# Mutating a minibinder against a DUF1492 protein

The target is a DUF1492 domain-containing protein from Eubacteriales.

Target sequence: MPDTRPINEKKYNISKHRFLELKHHCMQYQEWRRELATLTDTVKAIEYGKEGQGSPPQGSATEQLAIKRMELEQKCKTIEQTAIETDAELYQWILEGVTSDYATYRYLRDAKGMPCCKNVYYEQRRRFYWLLSKKI

Starting binder sequence: MEIFKIEKEIDVYVSKFEKLKNDPNFQQEMKEYVAKKAGLDIKTVVLVDEEVDFNVLTFYFESNGKFYILEVFGKDD

Backbone model:
Amino acid sequence: MPDTRPINEKKYNISKHRFLELKHHCMQYQEWRRELATLTDTVKAIEYGKEGQGSPPQGSATEQLAIKRMELEQKCKTIEQTAIETDAELYQWILEGVTSDYATYRYLRDAKGMPCCKNVYYEQRRRFYWLLSKKI
Amino acid sequence: MEIFKIEKEIDVYVSKFEKLKNDPNFQQEMKEYVAKKAGLDIKTVVLVDEEVDFNVLTFYFESNGKFYILEVFGKDD
């Protein structure tokens, strides 16, 4: 049987469960951003030593905070960098779209001013997940 | 805004999903399914958006200030 279709169709293939895993991974982004802000505030409080007679956390607790902060920073950075790699013009909207359940094309275009048609957005969103799948 | 996720499996090959995405009769079927599943008055359910991501067909509905995400799964080709 001869090959019946051109290979030029640019459809990225990811299994159902892998796609759902990537989607749920990205949905944690906002939680991670909030946790990072909390950890940053905690570090600043320790550095200033303004808690009266409270001693700084033990070395192992401080080390655990630093490790946790670095882990969260890397997770957020990977998602952000993947959005930029996907499309440098659309990355802000792609990032919102993959990290928020409510951010459909209609929302991104009408409420956030995204400057592309629906097909372009969703093609880039699929490209985003494909690129992310190679990094995590 | 409250967000609800609903899953549905159908006996249709994933290769048909791009066509089903735009099919008004199928869209109406999915609207009816969401209304029944979530206990909604169908007259309040509005289709907001739809897309195929790889092998998942997703429909987005709003009803009474709540958001319903229907993920449809089919048979692998």

Every structure and effect described here comes from a computer model's assessment of the interface, and none has been measured.

1. Binder D49, on the second strand, rests against target T104, forms a salt bridge with K118, and hydrogen bonds to Y122 and the backbone of Y105 and R106. What is the predicted effect of D49L on binding? Strongly negative. The model can no longer place the binder with confidence. Leucine is close to aspartate in size, but its side chain has no charge and accepts no hydrogen bonds, which probably explains the loss.

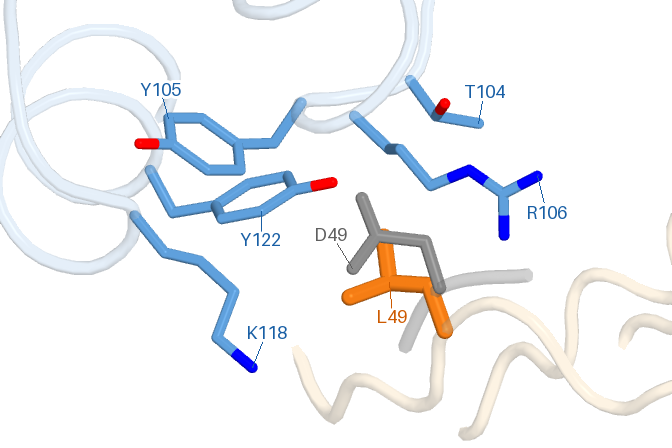
Binder mutation D49L, with the old side chain in gray, the new one in orange, and target T104, Y105, R106, K118 and Y122 in blue. Only one of the repeated predictions is pictured each time, with dashes for its possible hydrogen bonds; the text follows the consensus of the predictions, so the two can differ.

2. Suppose D49I replaces that same aspartate while F54V replaces a binder loop residue nestled among target Y12, I14, F19, R126 and Y129. Is this a poorer binder? Yes, a far poorer one in the prediction, with no reliable docking. Losing either the polar network or the aromatic ring could be responsible, and this variant cannot separate them.

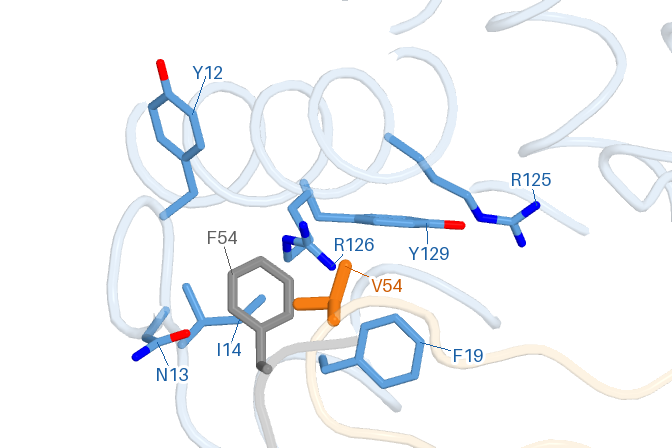
Binder mutation F54V with target Y12, N13, I14, F19, R125, R126 and Y129.

3. Does D49T, at the aspartate that links target K118, Y122 and the backbone of Y105 and R106, favor or disfavor binding? It is predicted to disfavor binding heavily, and the binder's placement is again uncertain. A polar side chain is apparently not enough, since threonine's neutral hydroxyl is a poor substitute for a charged carboxylate.

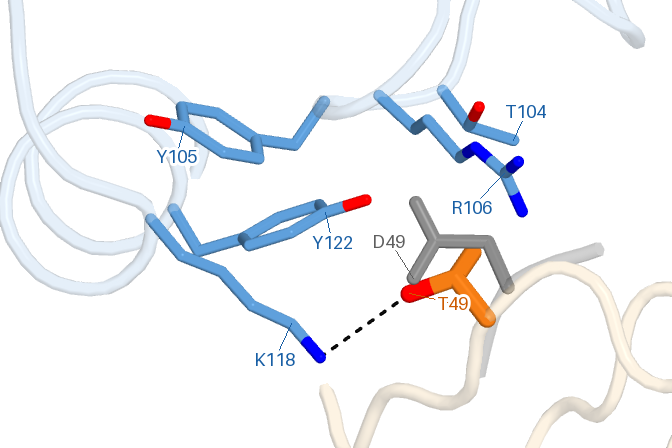
Binder mutation D49T with target T104, Y105, R106, K118 and Y122.

4. On the binder's second strand, E50 holds target K118 through a salt bridge and a backbone hydrogen bond, while D53 touches target F19 and pairs with R125. How does a variant with E50D and D53V compare with the starting design? Its predicted affinity is a close match, so the start remains the incumbent, the best design so far. D50 keeps both links to K118, and V53 keeps only F19. Binder E51 takes over from D49 in hydrogen bonding to target Y122, and binder N55 loses its bond to the backbone of target I14. The charge at position 53 looks dispensable.

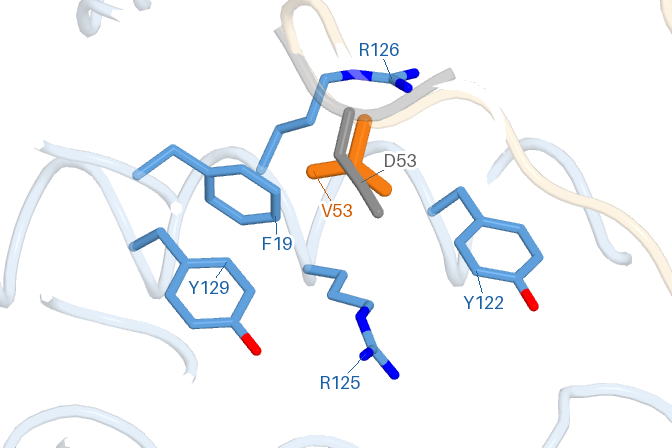
Binder mutation D53V with target F19, Y122, R125, R126 and Y129.

5. Binder F73, on the fourth strand, lies against target K16 and L20. Would F73I hurt the binder's grip? Yes, it is expected to weaken binding. No dependable arrangement emerges to show why, but a shorter, branched side chain may cover this patch of helix less well than a flat ring.

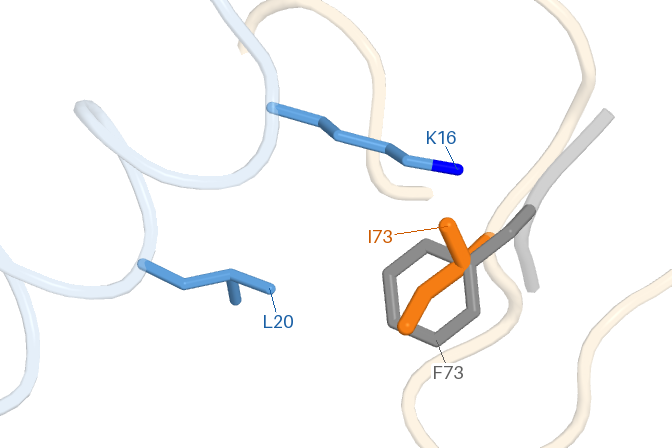
Binder mutation F73I with target K16 and L20.

6. Binder E51, on the second strand, touches target Y122 and pairs with R126, while binder F54 occupies the aromatic patch around target Y12, F19 and Y129. If E51D and F54P are made, does binding suffer? Yes, predicted binding suffers, and the complex becomes uncertain. Aspartate shortens the acid's reach, and proline removes the aromatic ring and constrains the loop, so either could contribute.

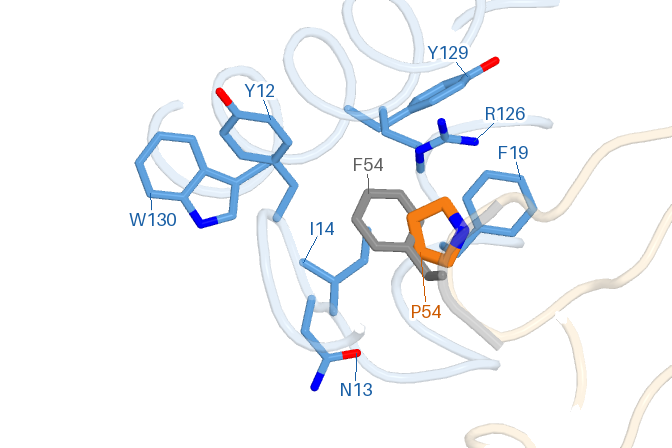
Binder mutation F54P with target Y12, N13, I14, F19, R126, Y129 and W130.

7. Binder D53 meets target F19 and R125, and binder F73 meets target K16 and L20. What is the predicted effect of D53M with F73D? Positive, and this variant becomes the incumbent. M53 gives up the salt bridge but lies against target F19, Y122, R125 and R126, while D73 pairs with K16. Elsewhere, binder I3 gains target Y102 and binder V56 gains K16 and L20, although binder N55 loses its contacts and E50 its backbone hydrogen bond. Flexible methionine plausibly suits a surface of rings and arginine stems, but this variant alone cannot assign the credit.

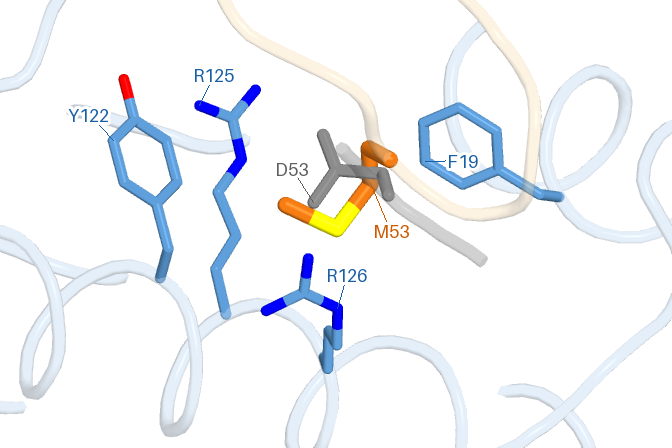
Binder mutation D53M with target F19, Y122, R125 and R126.

8. In the incumbent, F54 touches target N13, I14, F19, R126 and Y129, and I69 on the binder's fourth strand touches target D101. Suppose F54Q and I69E are present: is the binder poorer? Yes, it is predicted to be much poorer, and the model finds no convincing fit. Glutamine brings a polar amide to a largely hydrophobic patch, and glutamate may be repelled by D101.

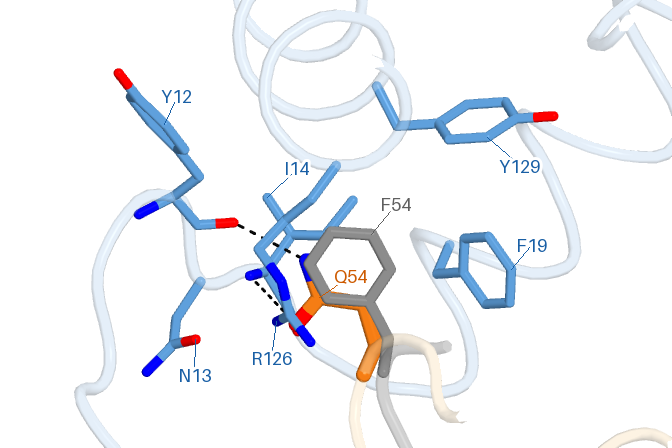
Binder mutation F54Q with target Y12, N13, I14, F19, R126 and Y129.

9. Binder I3, on the first strand, contacts target loop residues D101 and Y102, and binder F67, on the fourth, also contacts Y102. Do I3F and F67Y together favor or disfavor binding? They disfavor it in the model. F3 retains only D101, and Y67 has no lasting contact with the target. Binder M1 picks up Y102, while binder E51 loses a salt bridge with target R125. Both replacements are larger, so the pair may fit this loop less neatly.

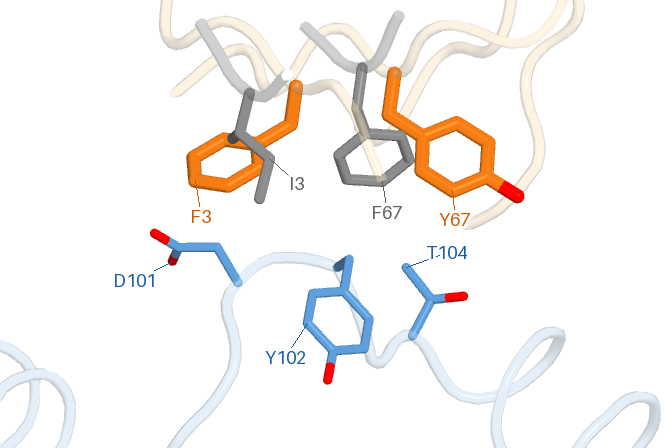
Binder mutations I3F and F67Y with target D101, Y102 and T104.

10. Binder D73 forms a salt bridge with target K16. Would D73F, a return to the starting residue, hurt the grip? No, it is predicted to improve it, giving a new incumbent. F73 only grazes K16 and L20, binder D76 also stops pairing with K16, and binder V52 loses its backbone bond to target R126, so the contacts do not readily explain the gain. The incumbent now differs from the start only by D53M, which shows that methionine improves the prediction on its own.

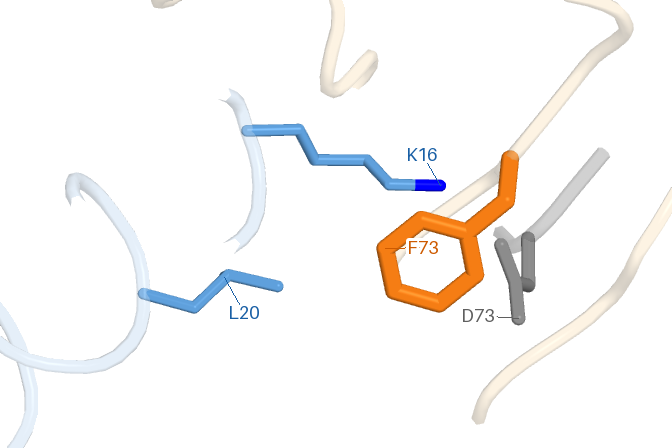
Binder mutation D73F with target K16 and L20.

11. Binder K21 sits on the first helix and makes no persistent contact with the target. If K21M is made, does binding suffer? Yes, computed binding suffers. M21 does not engage the target either. Binder D49 gains a hydrogen bond to target T104 and binder V56 loses target K16, but these indirect shifts offer no clear explanation.

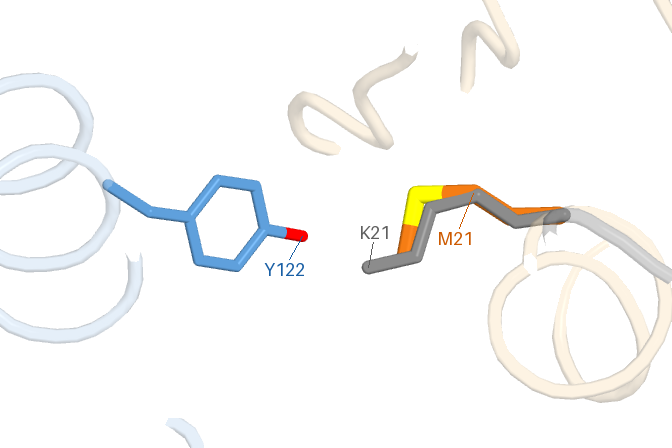
Binder mutation K21M with target Y122.

12. Binder M53 spans target F19, Y122, R125 and R126, and binder I69 leans on target D101. How does a variant with M53A and I69L compare with the incumbent? Its predicted affinity falls short. A53 reaches only F19 and R126, and L69 just brushes target K23 and D101. New contacts from binder M1, D49 and V52 do not make up the difference. The loss of methionine's reach is a plausible cause, though I69L may share the blame.

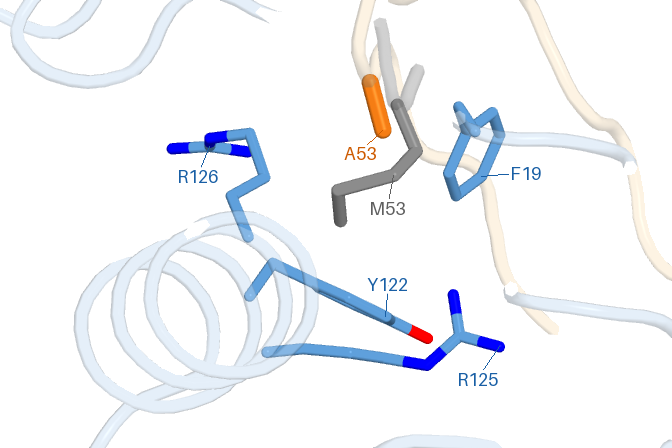
Binder mutation M53A with target F19, Y122, R125 and R126.

13. Binder I3 rests against target D101. What is the predicted effect of I3N? Negative. N3 keeps that contact and adds a hydrogen bond to D101, but binder K5 loses its salt bridge there and bonds to target H24 instead. Binder E51 also loses target R125, while binder M53 gains Y129. The new hydrogen bond may simply displace a useful partner of D101.

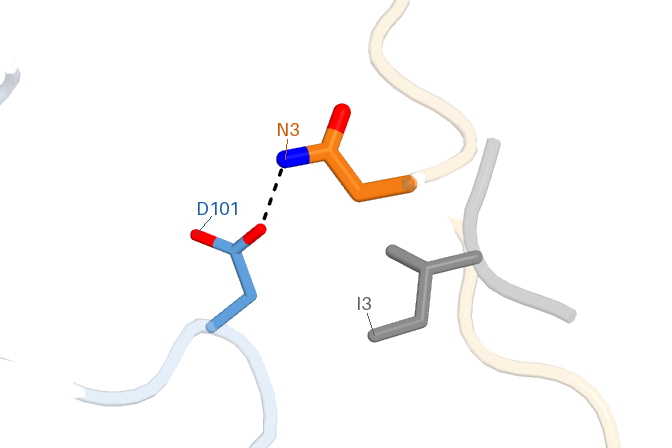
Binder mutation I3N with target D101.

14. Binder D49 still engages target T104, K118 and the backbone of Y105 and R106, and binder I69 touches target D101. Suppose D49G and I69M are present: does that make a poorer binder? Yes, a far poorer one by prediction. G49 keeps only a faint contact with T104, and M69 lies against target M27. Binder E51 and T58 now reach target K23, and binder E71 reaches H24. This suggests that the binder has shifted, perhaps because glycine has no side chain to anchor it.

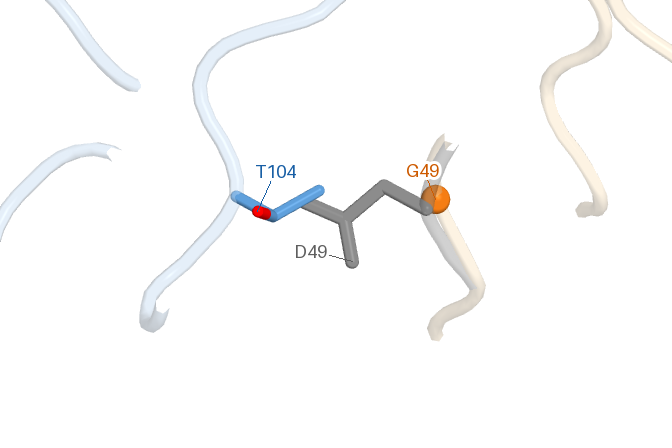
Binder mutation D49G with target T104, the old binder laid onto the new pose.

15. Binder F54 is surrounded by target Y12, N13, I14, F19, R126 and Y129. Does F54V alone favor or disfavor binding? It strongly disfavors binding in the model. Of those neighbors, V54 keeps only F19. With no second mutation involved, the loss traces to this position, where valine is hydrophobic but probably too small to fill the site.

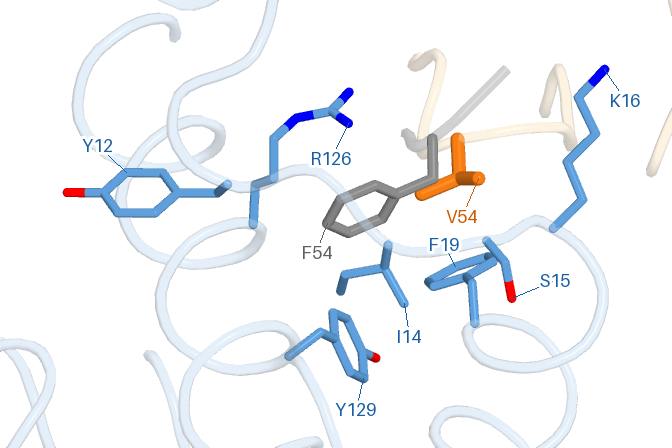
Binder mutation F54V with target Y12, I14, S15, K16, F19, R126 and Y129.

16. Binder K5, on the first strand, forms a salt bridge with target D101, and binder E71, on the fourth, forms one with target K23. Would K5H with E71M hurt the grip? No, predicted binding improves, and both mutations pass into the new incumbent. H5 hydrogen bonds to D101, and M71 lightly touches target L20. Salt bridges can be worth little once the cost of drawing charges out of water is paid. That may apply here, though neither mutation is tested alone.

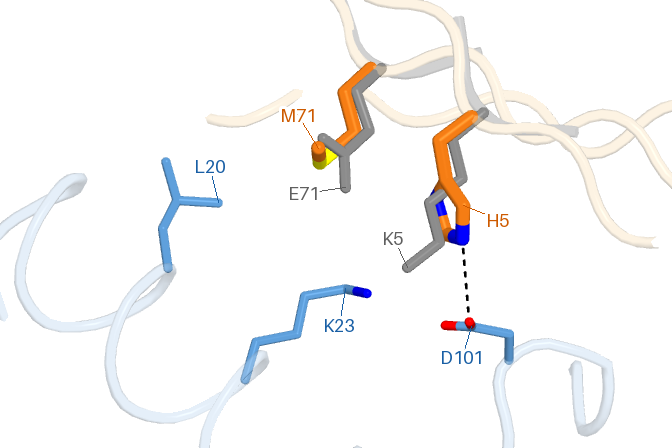
Binder mutations K5H and E71M with target L20, K23 and D101.

17. Binder F54 sits between the target's Y12 to I14 loop and its F19, R126 and Y129, while binder Y60, on the third strand, touches target T104. If F54T and Y60R are made, does binding suffer? Yes, it is predicted to suffer badly, leaving no trustworthy pose. Small, polar threonine probably fills the site poorly, as valine does, and arginine may add a penalty of its own.

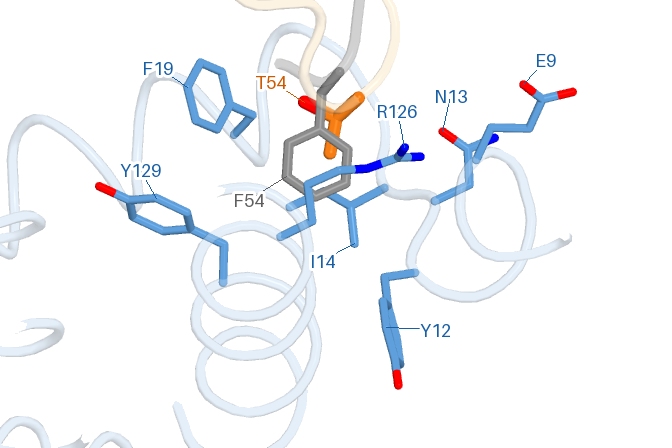
Binder mutation F54T with target E9, Y12, N13, I14, F19, R126 and Y129.

18. Binder E9, on the first strand, and binder K19, on the first helix, have no regular partners on the target. How does a variant with E9Y and K19E compare with the incumbent? Predicted affinity is about the same, so the incumbent stays. Binder M53 loses its contact with target R125, but neither new residue engages the target, which probably explains the tolerance.

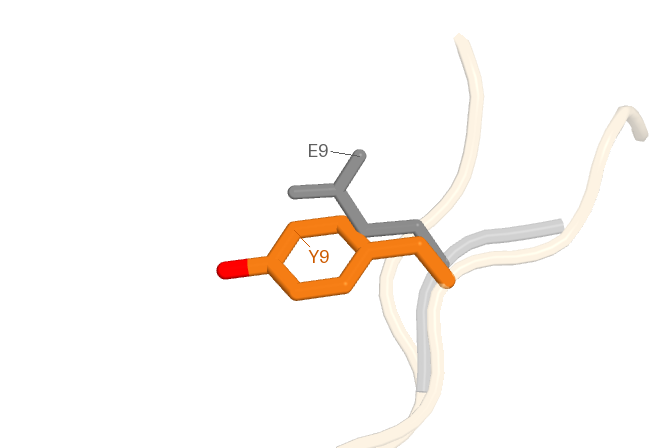
Binder mutation E9Y, with no target residue close enough to be drawn.

19. In the incumbent, D49 touches target T104, pairs with K118 and hydrogen bonds to the backbone of Y105 and R106. Would D49L hurt the grip in this background? Yes, it is expected to weaken binding greatly, and the model cannot settle on a placement. The gains made elsewhere evidently do not compensate for losing the carboxylate.

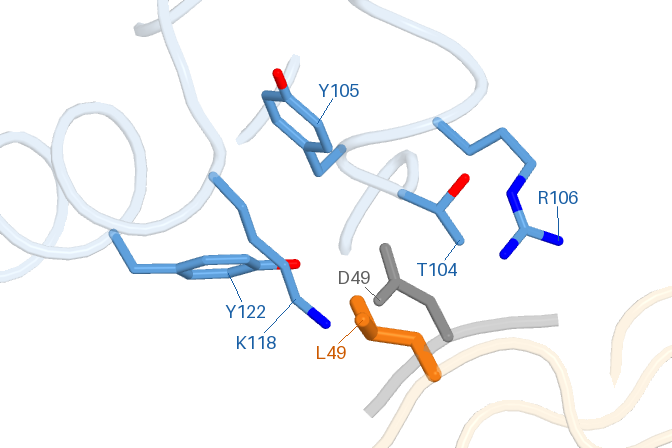
Binder mutation D49L with target T104, Y105, R106, K118 and Y122.

The best design overall carries K5H, D53M and E71M, and is predicted to bind far better than the start.

Final binder sequence: MEIFHIEKEIDVYVSKFEKLKNDPNFQQEMKEYVAKKAGLDIKTVVLVDEEVMFNVLTFYFESNGKFYILMVFGKDD

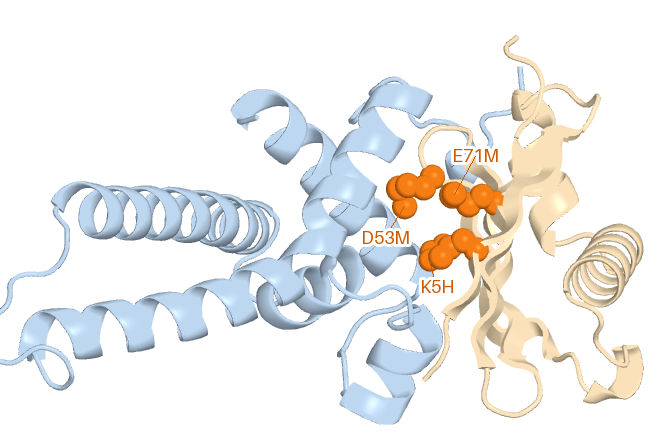
The whole final complex, with the target in pale blue, the binder in pale orange, and the side chains that differ from the start as orange spheres.

Against this target, the predictions favor two anchors of different chemistry. Binder position 49 calls for aspartate, which can accept hydrogen bonds from the target backbone at Y105 and R106 while pairing with K118. Binder position 54 calls for phenylalanine, whose ring fills the site lined by target Y12, N13, I14, F19, R126 and Y129. Every variant that replaces either anchor fares worse, usually by a wide margin.

Between the anchors, the predictions favor a long, nonpolar methionine at binder position 53, lying across target F19, Y122, R125 and R126. Around them, they prefer phenylalanine to isoleucine or aspartate at binder position 73, near target L20, and isoleucine to asparagine at position 3, against target D101. They also prefer binder H5 and M71, as a pair, to the original charged residues. Binder Y60, F67 and I69 are reasonable to keep, though each is changed only alongside another mutation.

The changes to avoid, on these predictions, are uncharged residues at binder position 49 and small or polar ones at 54. Away from the anchors, a salt bridge or hydrogen bond is no guarantee of better predicted binding, and binder K21M shows that even a residue outside the interface is not always free to change.